Shaping an antibody Fv against a cyanobacterial addiction module protein

A single tryptophan, flanked by a glutamate and an arginine, stands out in the sequence of the target, an addiction module protein from Cyanobacteriota. The sequence shown may be just one domain of it.

Target: MTQISPQTIYDNLEFIDRIDIAQSAAYRQLAVEALADPELSLEWRKAIADRLNQANNELTIHLVEEDSY

Starting antibody: VH: QVQLLESGGKLVKPGGSLRLSCAASGFTLSKYNMIWIRQAPGKGLEWISYIFSGGGATIYADSLMGRFTISRDNAKNSLYLQMNSLRTEDTAVYYCARDDLTKVNDGFYVDIIAHWGQGTLVTVSS VL: DIVMTQSPLSLPVTPGEPASISCRSSQSLLNSHGINYLEWYLQKPGQSPQLLIYLASNRASGVPDRFSGSGSGTDFTLKISRVEAEDAGVYYCMQEGYRSITFGGGTKVEIK

This is the structural model for those sequences.
Amino acid sequence: MTQISPQTIYDNLEFIDRIDIAQSAAYRQLAVEALADPELSLEWRKAIADRLNQANNELTIHLVEEDSY
Amino acid sequence: QVQLLESGGKLVKPGGSLRLSCAASGFTLSKYNMIWIRQAPGKGLEWISYIFSGGGATIYADSLMGRFTISRDNAKNSLYLQMNSLRTEDTAVYYCARDDLTKVNDGFYVDIIAHWGQGTLVTVSS
Amino acid sequence: DIVMTQSPLSLPVTPGEPASISCRSSQSLLNSHGINYLEWYLQKPGQSPQLLIYLASNRASGVPDRFSGSGSGTDFTLKISRVEAEDAGVYYCMQEGYRSITFGGGTKVEIK
Repeated sequence: MTQISPQTIYDNLEFIDRIDIAQSAAYRQLAVEALADPELSLEWRKAIADRLNQANNELTIHLVEEDSY
Repeated sequence: QVQLLESGGKLVKPGGSLRLSCAASGFTLSKYNMIWIRQAPGKGLEWISYIFSGGGATIYADSLMGRFTISRDNAKNSLYLQMNSLRTEDTAVYYCARDDLTKVNDGFYVDIIAHWGQGTLVTVSS
Repeated sequence: DIVMTQSPLSLPVTPGEPASISCRSSQSLLNSHGINYLEWYLQKPGQSPQLLIYLASNRASGVPDRFSGSGSGTDFTLKISRVEAEDAGVYYCMQEGYRSITFGGGTKVEIK
């Protein structure tokens, strides 16, 4: 709710497994709050969600250029 | 192969309720961001709802005024759309779609809607 | 919400001739990395939409090279260099970079 930028939330998630448990939990919570923020762009909500869910092993990366019609 | 199959569309009276299903095969649905989109007869495409992978945060189009709920059942590998207080304006073909996280540049990824189901027709009429 | 305006609404085309479809957004779709969050879809008669172009200019897998996308910011164009009978259908532009997903109103391409 304070002025933590979506860029900072996103960047903090990059190394989430390399920091202590309390700090990791705080960063994950800020990400969850950003996902619920209707004032945040869909681009940022998706980017933050995807990084959070990838860190939680809850998202699959699929390269569009590898699809067949 | 990736497949999405919607079902449950039928004739419903105004004020009624209906739940649509989208069965996924060829992938684990809970590991993808998923979307409902509709198309009224002879009209364009309209986004309805979005559910994120993992914990399943949800977003809805403002025009629905809280009447619709997106959900999923991981055990059944299925996505759902619960529609309440139906109106004639909700008559449409309803599609589910999968949002794919794809690489654009080194280390930069974006979500692209690349897979759509066949659609299921909901008719709201007296 | 971002308004996506397509023109023309209907485009009759003789086979073998070029076609051009315009999409204009009410706000810029260009991000700080130079990426435009704009997709093009084709819905052939009786079918669900299929992805043609992603991020303004990239052809999806299997899309013929007669399809090209261009533009940046608020003005985007889909071109078909030589229209074929199977290109008939309704073309939609779409954005998903703001608080919602919005589509253009569609352009119906008809083969004369």

All structures and outcomes here are computed, and no experiment supports what is said about binding. Antibody residues are marked heavy or light and numbered sequentially along each chain, and all other residues are the target's. Each variant is made from and compared with the template, the best design so far. The first template is the starting antibody, which has no reliable predicted pose on the target.

What does heavy K31->R + heavy A57->M + heavy L101->D + light S100->D do? It is expected to reduce affinity, so the template stays. The mutations add bulk to CDR-H2 and an acid to each of CDR-H3 and CDR-L3. Neither design docks convincingly, leaving no contacts to explain the drop.

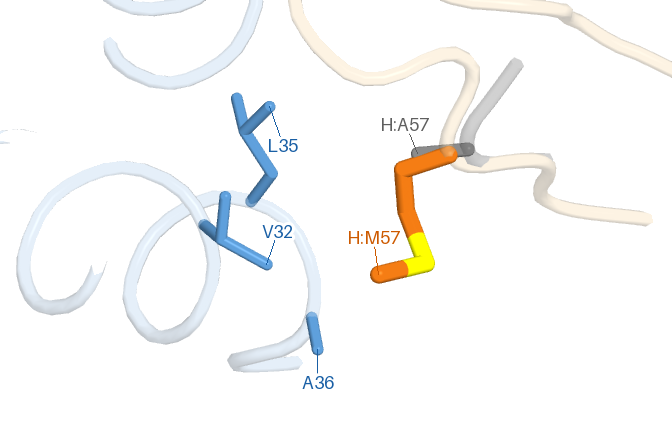
Heavy A57->M is shown with target V32, L35 and A36, with the old side chain gray, the new one orange and target residues blue, as in all the close-ups. Each close-up shows one of several predicted models, with close polar atoms joined by dashes; the text counts only contacts that most of the models share.

How about heavy Y32->F + light Y37->K? Predicted affinity is about the same, and the template is retained. Removing a hydroxyl from CDR-H1 and trading a CDR-L1 ring for a positive charge still leaves the pose unresolved.

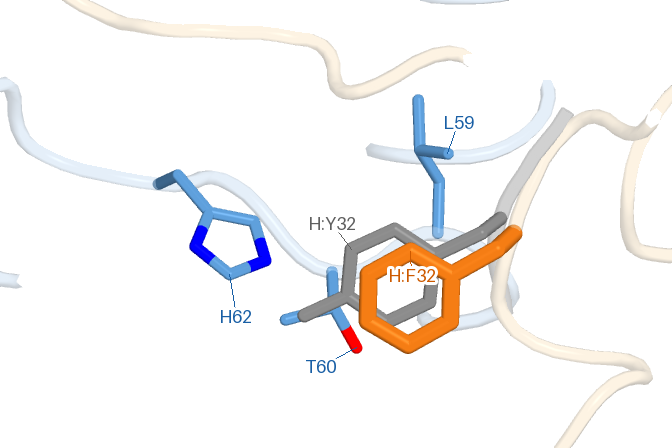
Heavy Y32->F is shown with target L59, T60 and H62.

What comes of heavy S53->D + heavy R98->N + heavy D100->N + light Y37->R? Affinity is expected to fall, and the mutations are dropped. They rearrange charges across CDR-H2, CDR-H3 and CDR-L1, but without a dependable pose the cause is unclear.

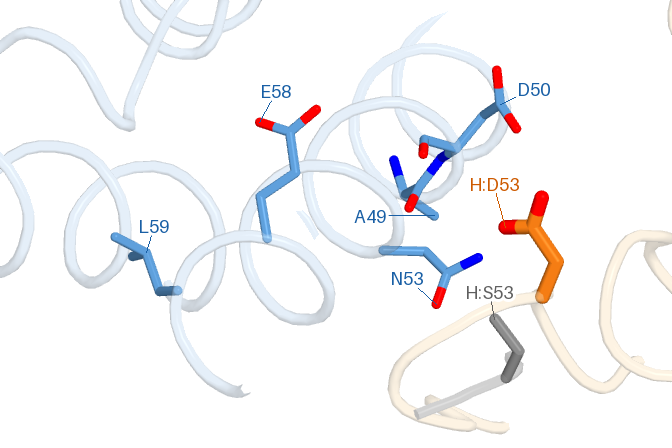
Heavy S53->D is shown with target A49, D50, N53, E58 and L59.

And heavy G54->V + light G97->L? This pair is expected to enhance affinity greatly, and it becomes the template. A well-defined pose appears. Heavy V54 in CDR-H2 rests against target A49, L52 and N53, while light L97 in CDR-L3 lies against target E43. Glycine offers no side chain to bury and leaves a loop flexible, so the replacements plausibly add both nonpolar contact and order. Their separate shares are unknown.

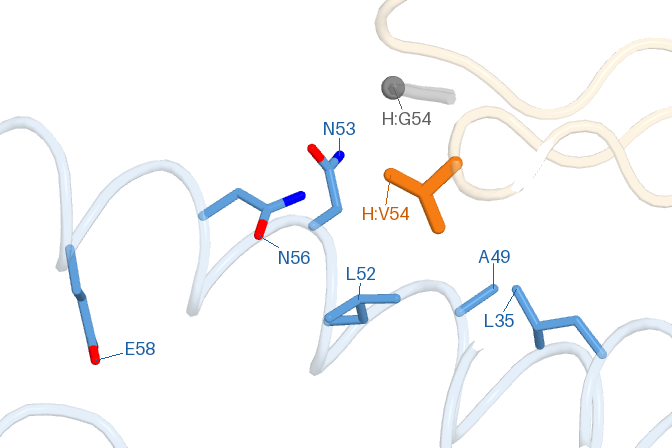
Heavy G54->V is shown with target L35, A49, L52, N53, N56 and E58.

What happens with heavy F52->V + heavy D111->N + light S100->Y + light I101->V? A large loss of affinity is predicted, the pose becomes uncertain, and the template stands. In the template, heavy F52 covers target R45, K46 and A49, a span valine probably cannot match. Heavy D111 lies against target K46, so neutralizing it may cost an attraction even as it eases repulsion from target D50. Light I101 contacts target L42 and light S100 grazes it, so the fit around that leucine may suffer too.

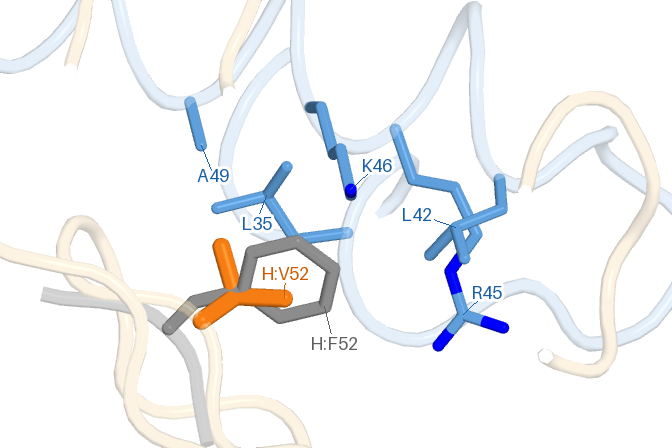
Heavy F52->V is shown with target L35, L42, R45, K46 and A49, with the variant laid onto the template's pose.

Where does light H33->K + light Y98->H lead? The variant is expected to enhance affinity and is carried forward. Light position 33 in CDR-L1 has no lasting target contact with either side chain. Light H98 keeps the tyrosine's backbone hydrogen bond to target L42, and neighboring light L97 gains a backbone bond to target E43. The benefit may come from a better-seated CDR-L3, since neither new side chain makes an evident contact.

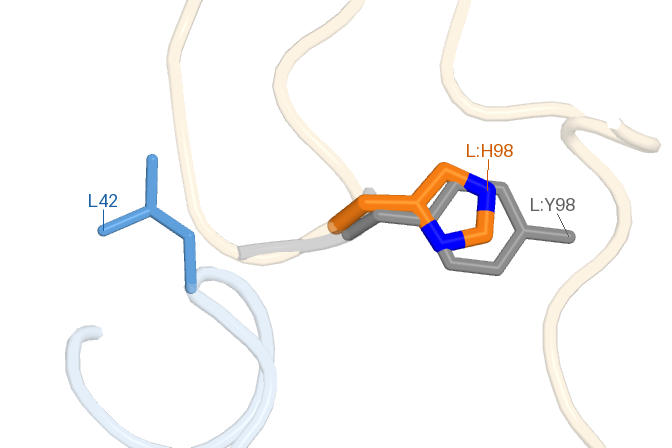
Light Y98->H is shown with target L42.

How does heavy V54->L + heavy I59->E + light E96->L + light R99->H fare? It is expected to reduce affinity sharply and is discarded, having no reliable pose. Light E96 forms a salt bridge with target K46 that leucine cannot make, and light R99 forms one with target E39 that a mostly neutral histidine would struggle to keep. In CDR-H2, leucine may crowd the spot heavy V54 fills, and glutamate replaces the nonpolar contact of heavy I59 with target R45. Any of these could contribute.

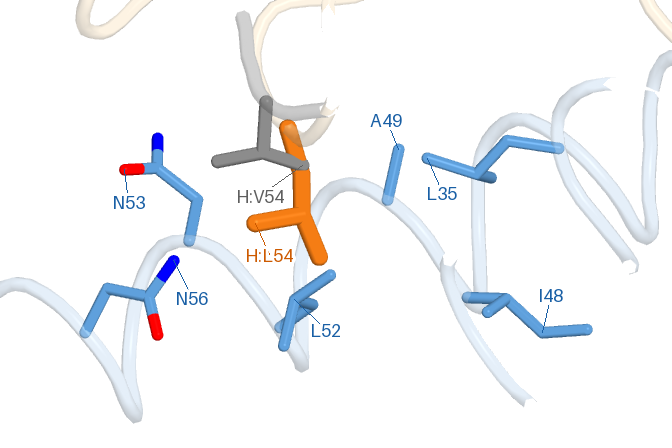
Heavy V54->L is shown with target L35, I48, A49, L52, N53 and N56, with the variant laid onto the template's pose.

What about heavy K31->D + light S32->D + light E96->D + light R99->K? Affinity is expected to rise, making this the template. Light D96 and light K99 preserve the salt bridges to target K46 and E39, so both positions accept another side chain of the same charge. Heavy D31 retains the backbone hydrogen bond to target N53. However, light D32 brings a negative charge near target E43, where serine had no steady contact, and light L97 loses a backbone bond to target L42. The contacts do not explain the gain.

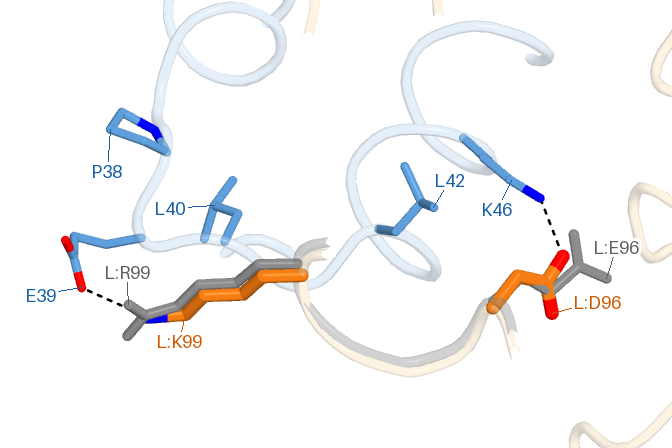
Light R99->K and light E96->D are shown with target P38, E39, L40, L42 and K46.

What follows from heavy A57->N + heavy D99->S? The prediction is a steep fall in affinity with no settled pose, so the template is kept. Heavy A57 sits against target L35, a nonpolar neighbor that probably suits an amide poorly. Heavy D99 in CDR-H3 supplies another salt bridge to target K46, which serine cannot replace. The two effects cannot be separated.

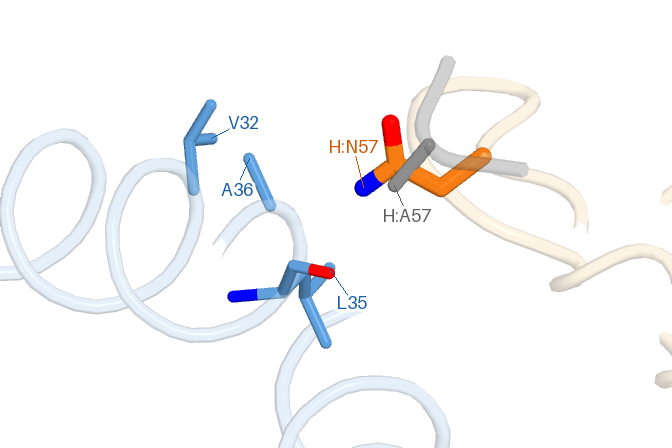
Heavy A57->N is shown with target V32, L35 and A36.

How does heavy A57->L + heavy L101->F + light K99->L compare? It is expected to reduce affinity greatly and is set aside. The pose is no longer dependable. Leucine at light position 99 removes the charge that pairs with target E39. The heavy mutations put larger side chains where heavy A57 meets target L35 and heavy L101 meets target D50, and there may be too little room for them.

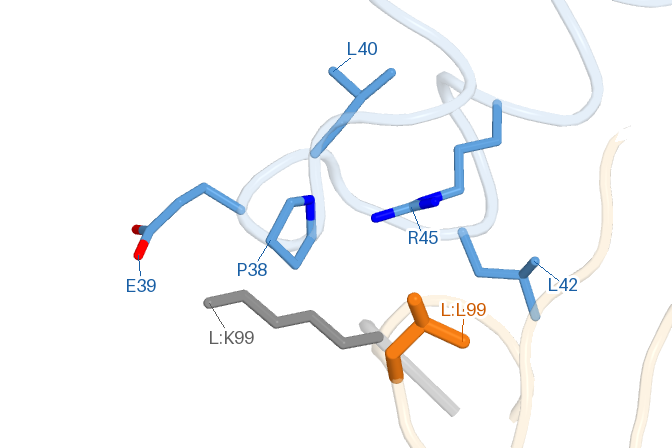
Light K99->L is shown with target P38, E39, L40, L42 and R45.

What is the effect of heavy I59->F + light K33->L? Much weaker binding is predicted, without a credible pose, and the template holds. Heavy I59 leans on target R45, where a rigid ring may fit poorly. Light K33 only brushes target Q7 in this template, though losing its charge could also matter.

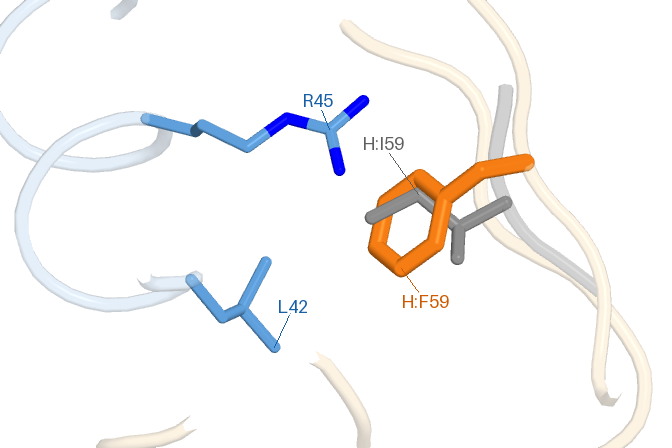
Heavy I59->F is shown with target L42 and R45.

And heavy V54->H + heavy A57->I + heavy D99->E + heavy D111->R? Affinity is expected to drop steeply, so none is kept. The variant fails to settle on the target. Histidine brings a polar ring to the patch of target A49, L52 and N53, and isoleucine adds bulk beside target L35. Heavy E99 keeps its charge but lengthens the reach to target K46. Heavy R111 might complement target D50, yet it also places a positive charge by target K46, which could outweigh that benefit.

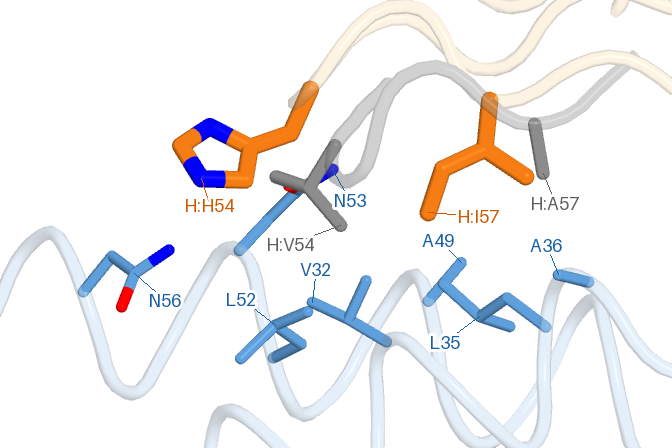
Heavy V54->H and heavy A57->I are shown with target V32, L35, A36, A49, L52, N53 and N56.

What does heavy Y50->F + heavy S53->A + light L97->T + light S100->R bring? A large reduction in affinity is expected, the pose is lost, and the template is unchanged. Heavy Y50, which lies against target K46, loses its hydroxyl, as does heavy S53, which only skims target A49 and N53. Threonine offers target E43 less nonpolar surface than light L97 does, and arginine puts a long charged chain by target L42. No single cause can be identified.

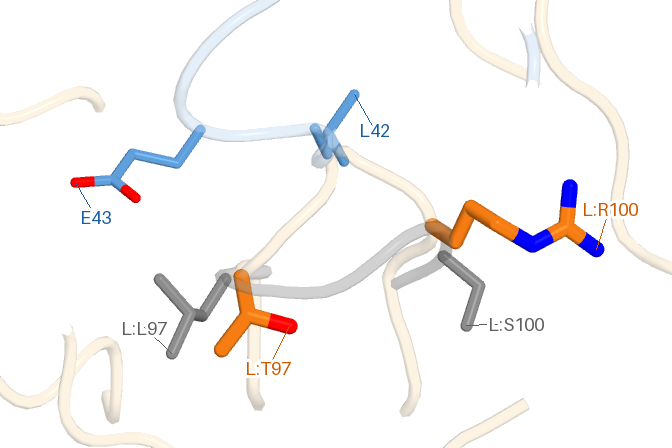
Light L97->T and light S100->R are shown with target L42 and E43, with the variant laid onto the template's pose.

How does heavy N33->L + heavy F52->Y + heavy D111->A turn out? It is expected to reduce affinity severely and is not adopted. No clear pose remains. Leucine cannot make the hydrogen bond that heavy N33 in CDR-H1 gives target D50, and alanine removes an acid beside target K46. Tyrosine adds a hydroxyl to the ring covering target R45, K46 and A49, where it might be buried without a partner.

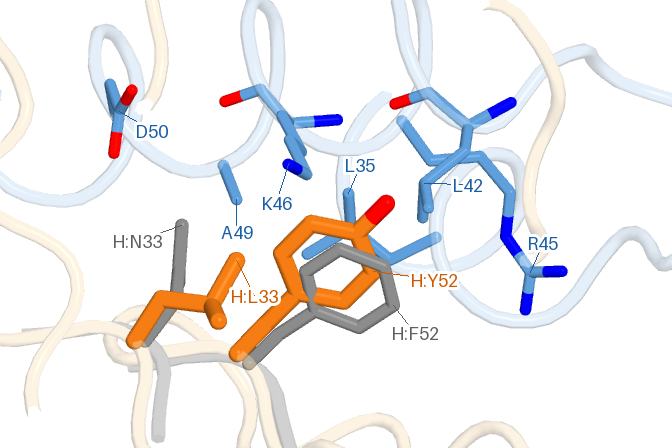
Heavy F52->Y and heavy N33->L are shown with target L35, L42, R45, K46, A49 and D50, with the variant laid onto the template's pose.

What about light N31->K + light L97->I? Lower affinity is predicted, and the template stays. Light K31 makes a salt bridge to target E43 in place of the asparagine's hydrogen bond and close packing. Light I97 keeps the leucine's contacts with target E43 and adds a backbone bond to target L42, but light Y37 no longer rests on target E43. A snug fit around this glutamate may be worth more than an exposed charge pair.

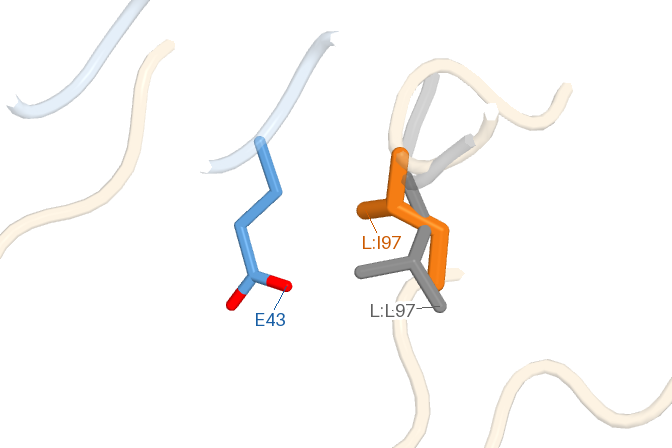
Light L97->I is shown with target E43, with the template laid onto the variant's pose.

What results from heavy S53->A + heavy A57->V + heavy L101->P? The combination is expected to enhance affinity and becomes the template. Heavy V57 reaches target A36 as well as L35, while heavy A53 only grazes target N53. Heavy P101 keeps the contact with target D50. Further along CDR-H3, heavy G107 gains a backbone hydrogen bond to target Y10, and heavy F108 now meets target Y10 and W44, although light I101 leaves target L42. Proline may hold the loop in a helpful shape, but no mutation is tested alone. Heavy S53->A also appears in an earlier rejected variant, which shows how little a group's outcome says about one member.

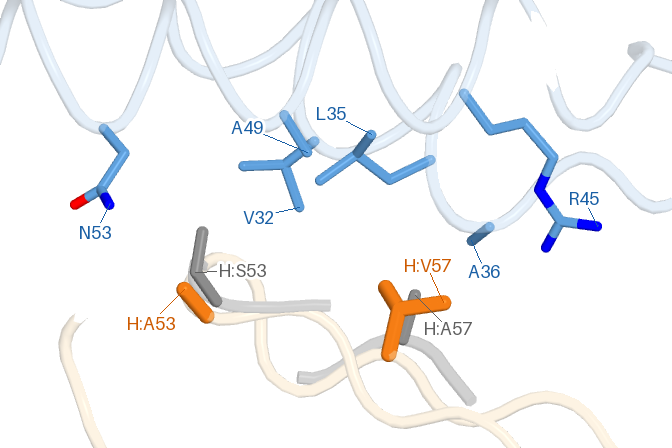
Heavy A57->V and heavy S53->A are shown with target V32, L35, A36, R45, A49 and N53.

How does heavy D31->Q + heavy A53->P + light D32->E + light S100->V do? Affinity is expected to decline, so the template is retained. Locally the changes look benign. Heavy Q31 keeps the backbone bond to target N53, and heavy P53 sits more closely on that residue. Light E32 avoids the repulsion from target E43 and skims W44, light V100 still only grazes target L42, and light I101 regains its contact there. But heavy G107 and heavy F108 lose target Y10, and heavy F108 loses target W44, which probably outweighs those gains.

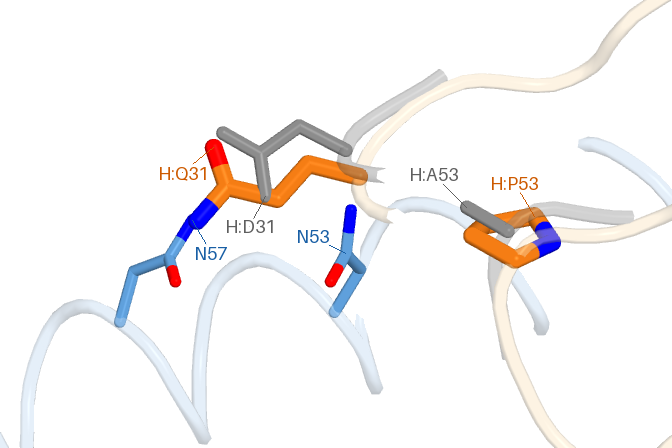
Heavy D31->Q and heavy A53->P are shown with target N53 and N57.

And heavy Y109->W + light K33->I? This pair is expected to reduce affinity and is not kept. Heavy Y109 nestles among target Y10, A47, D50 and R51, with a backbone hydrogen bond to Y10 and another hydrogen bond to Q54. Tryptophan holds none of these, perhaps because it is too large and lacks the hydroxyl. Heavy G107 and heavy F108 also lose target Y10, and heavy P101 loses target D50. In this template light K33 hydrogen-bonds to target Q7 and lies against W44, and isoleucine does neither. A new bond from light Y37 to target E43 apparently does not compensate.

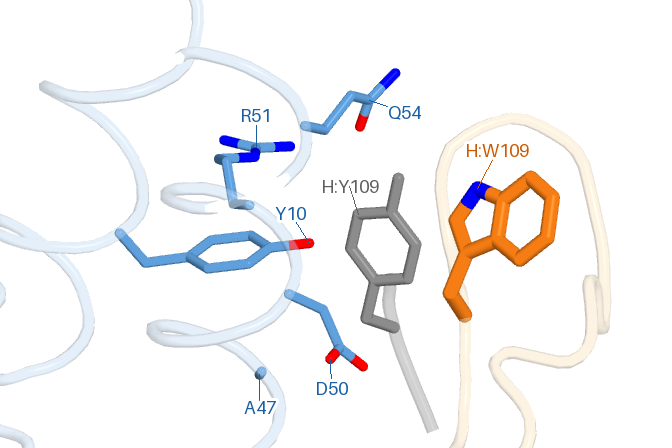
Heavy Y109->W is shown with target Y10, A47, D50, R51 and Q54.

Which design is best overall? It carries heavy K31->D + heavy S53->A + heavy G54->V + heavy A57->V + heavy L101->P + light S32->D + light H33->K + light E96->D + light G97->L + light Y98->H + light R99->K. It has a well-defined predicted interface and is expected to bind far more strongly than the starting antibody.

Final antibody: VH: QVQLLESGGKLVKPGGSLRLSCAASGFTLSDYNMIWIRQAPGKGLEWISYIFAVGGVTIYADSLMGRFTISRDNAKNSLYLQMNSLRTEDTAVYYCARDDPTKVNDGFYVDIIAHWGQGTLVTVSS VL: DIVMTQSPLSLPVTPGEPASISCRSSQSLLNDKGINYLEWYLQKPGQSPQLLIYLASNRASGVPDRFSGSGSGTDFTLKISRVEAEDAGVYYCMQDLHKSITFGGGTKVEIK

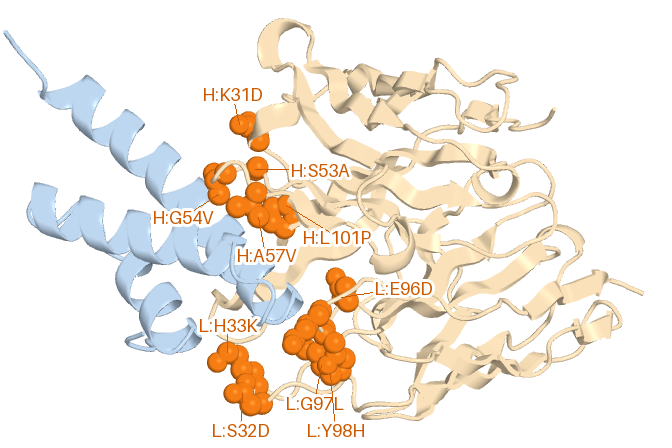
The whole final complex is shown with the target pale blue, the antibody pale orange and the side chains that differ from the start as orange spheres.

So what does this target want from a binder? The predictions favor a close fit along the helix from target L42 to Q54, though each inference rests on mutations made in groups. Target K46 is central, with acids at heavy 99 and light 96 forming salt bridges and heavy Y50, F52 and D111 gathered around it. Target E39 calls for lysine or arginine at light 99, and target D50 for a hydrogen-bond donor such as heavy N33.

Compact nonpolar side chains are favored in CDR-H2, with valine at heavy 54 against target A49, L52 and N53, valine at heavy 57 against target L35 and A36, and isoleucine at heavy 59 against target R45. In CDR-H3, the favored arrangement has proline at heavy 101, heavy F108 on target Y10 and W44, and tyrosine at heavy 109 reaching target Q54. Light N31, Y37 and L97 enclose target E43, the CDR-L3 backbone bonds to target L42 and E43, and light K33 reaches target Q7 and W44.

The predictions argue against removing the charges that pair with target K46 and E39, placing larger or polar side chains at heavy 54, 57 and 59, and accepting a new local contact at the cost of the CDR-H3 hold on target Y10.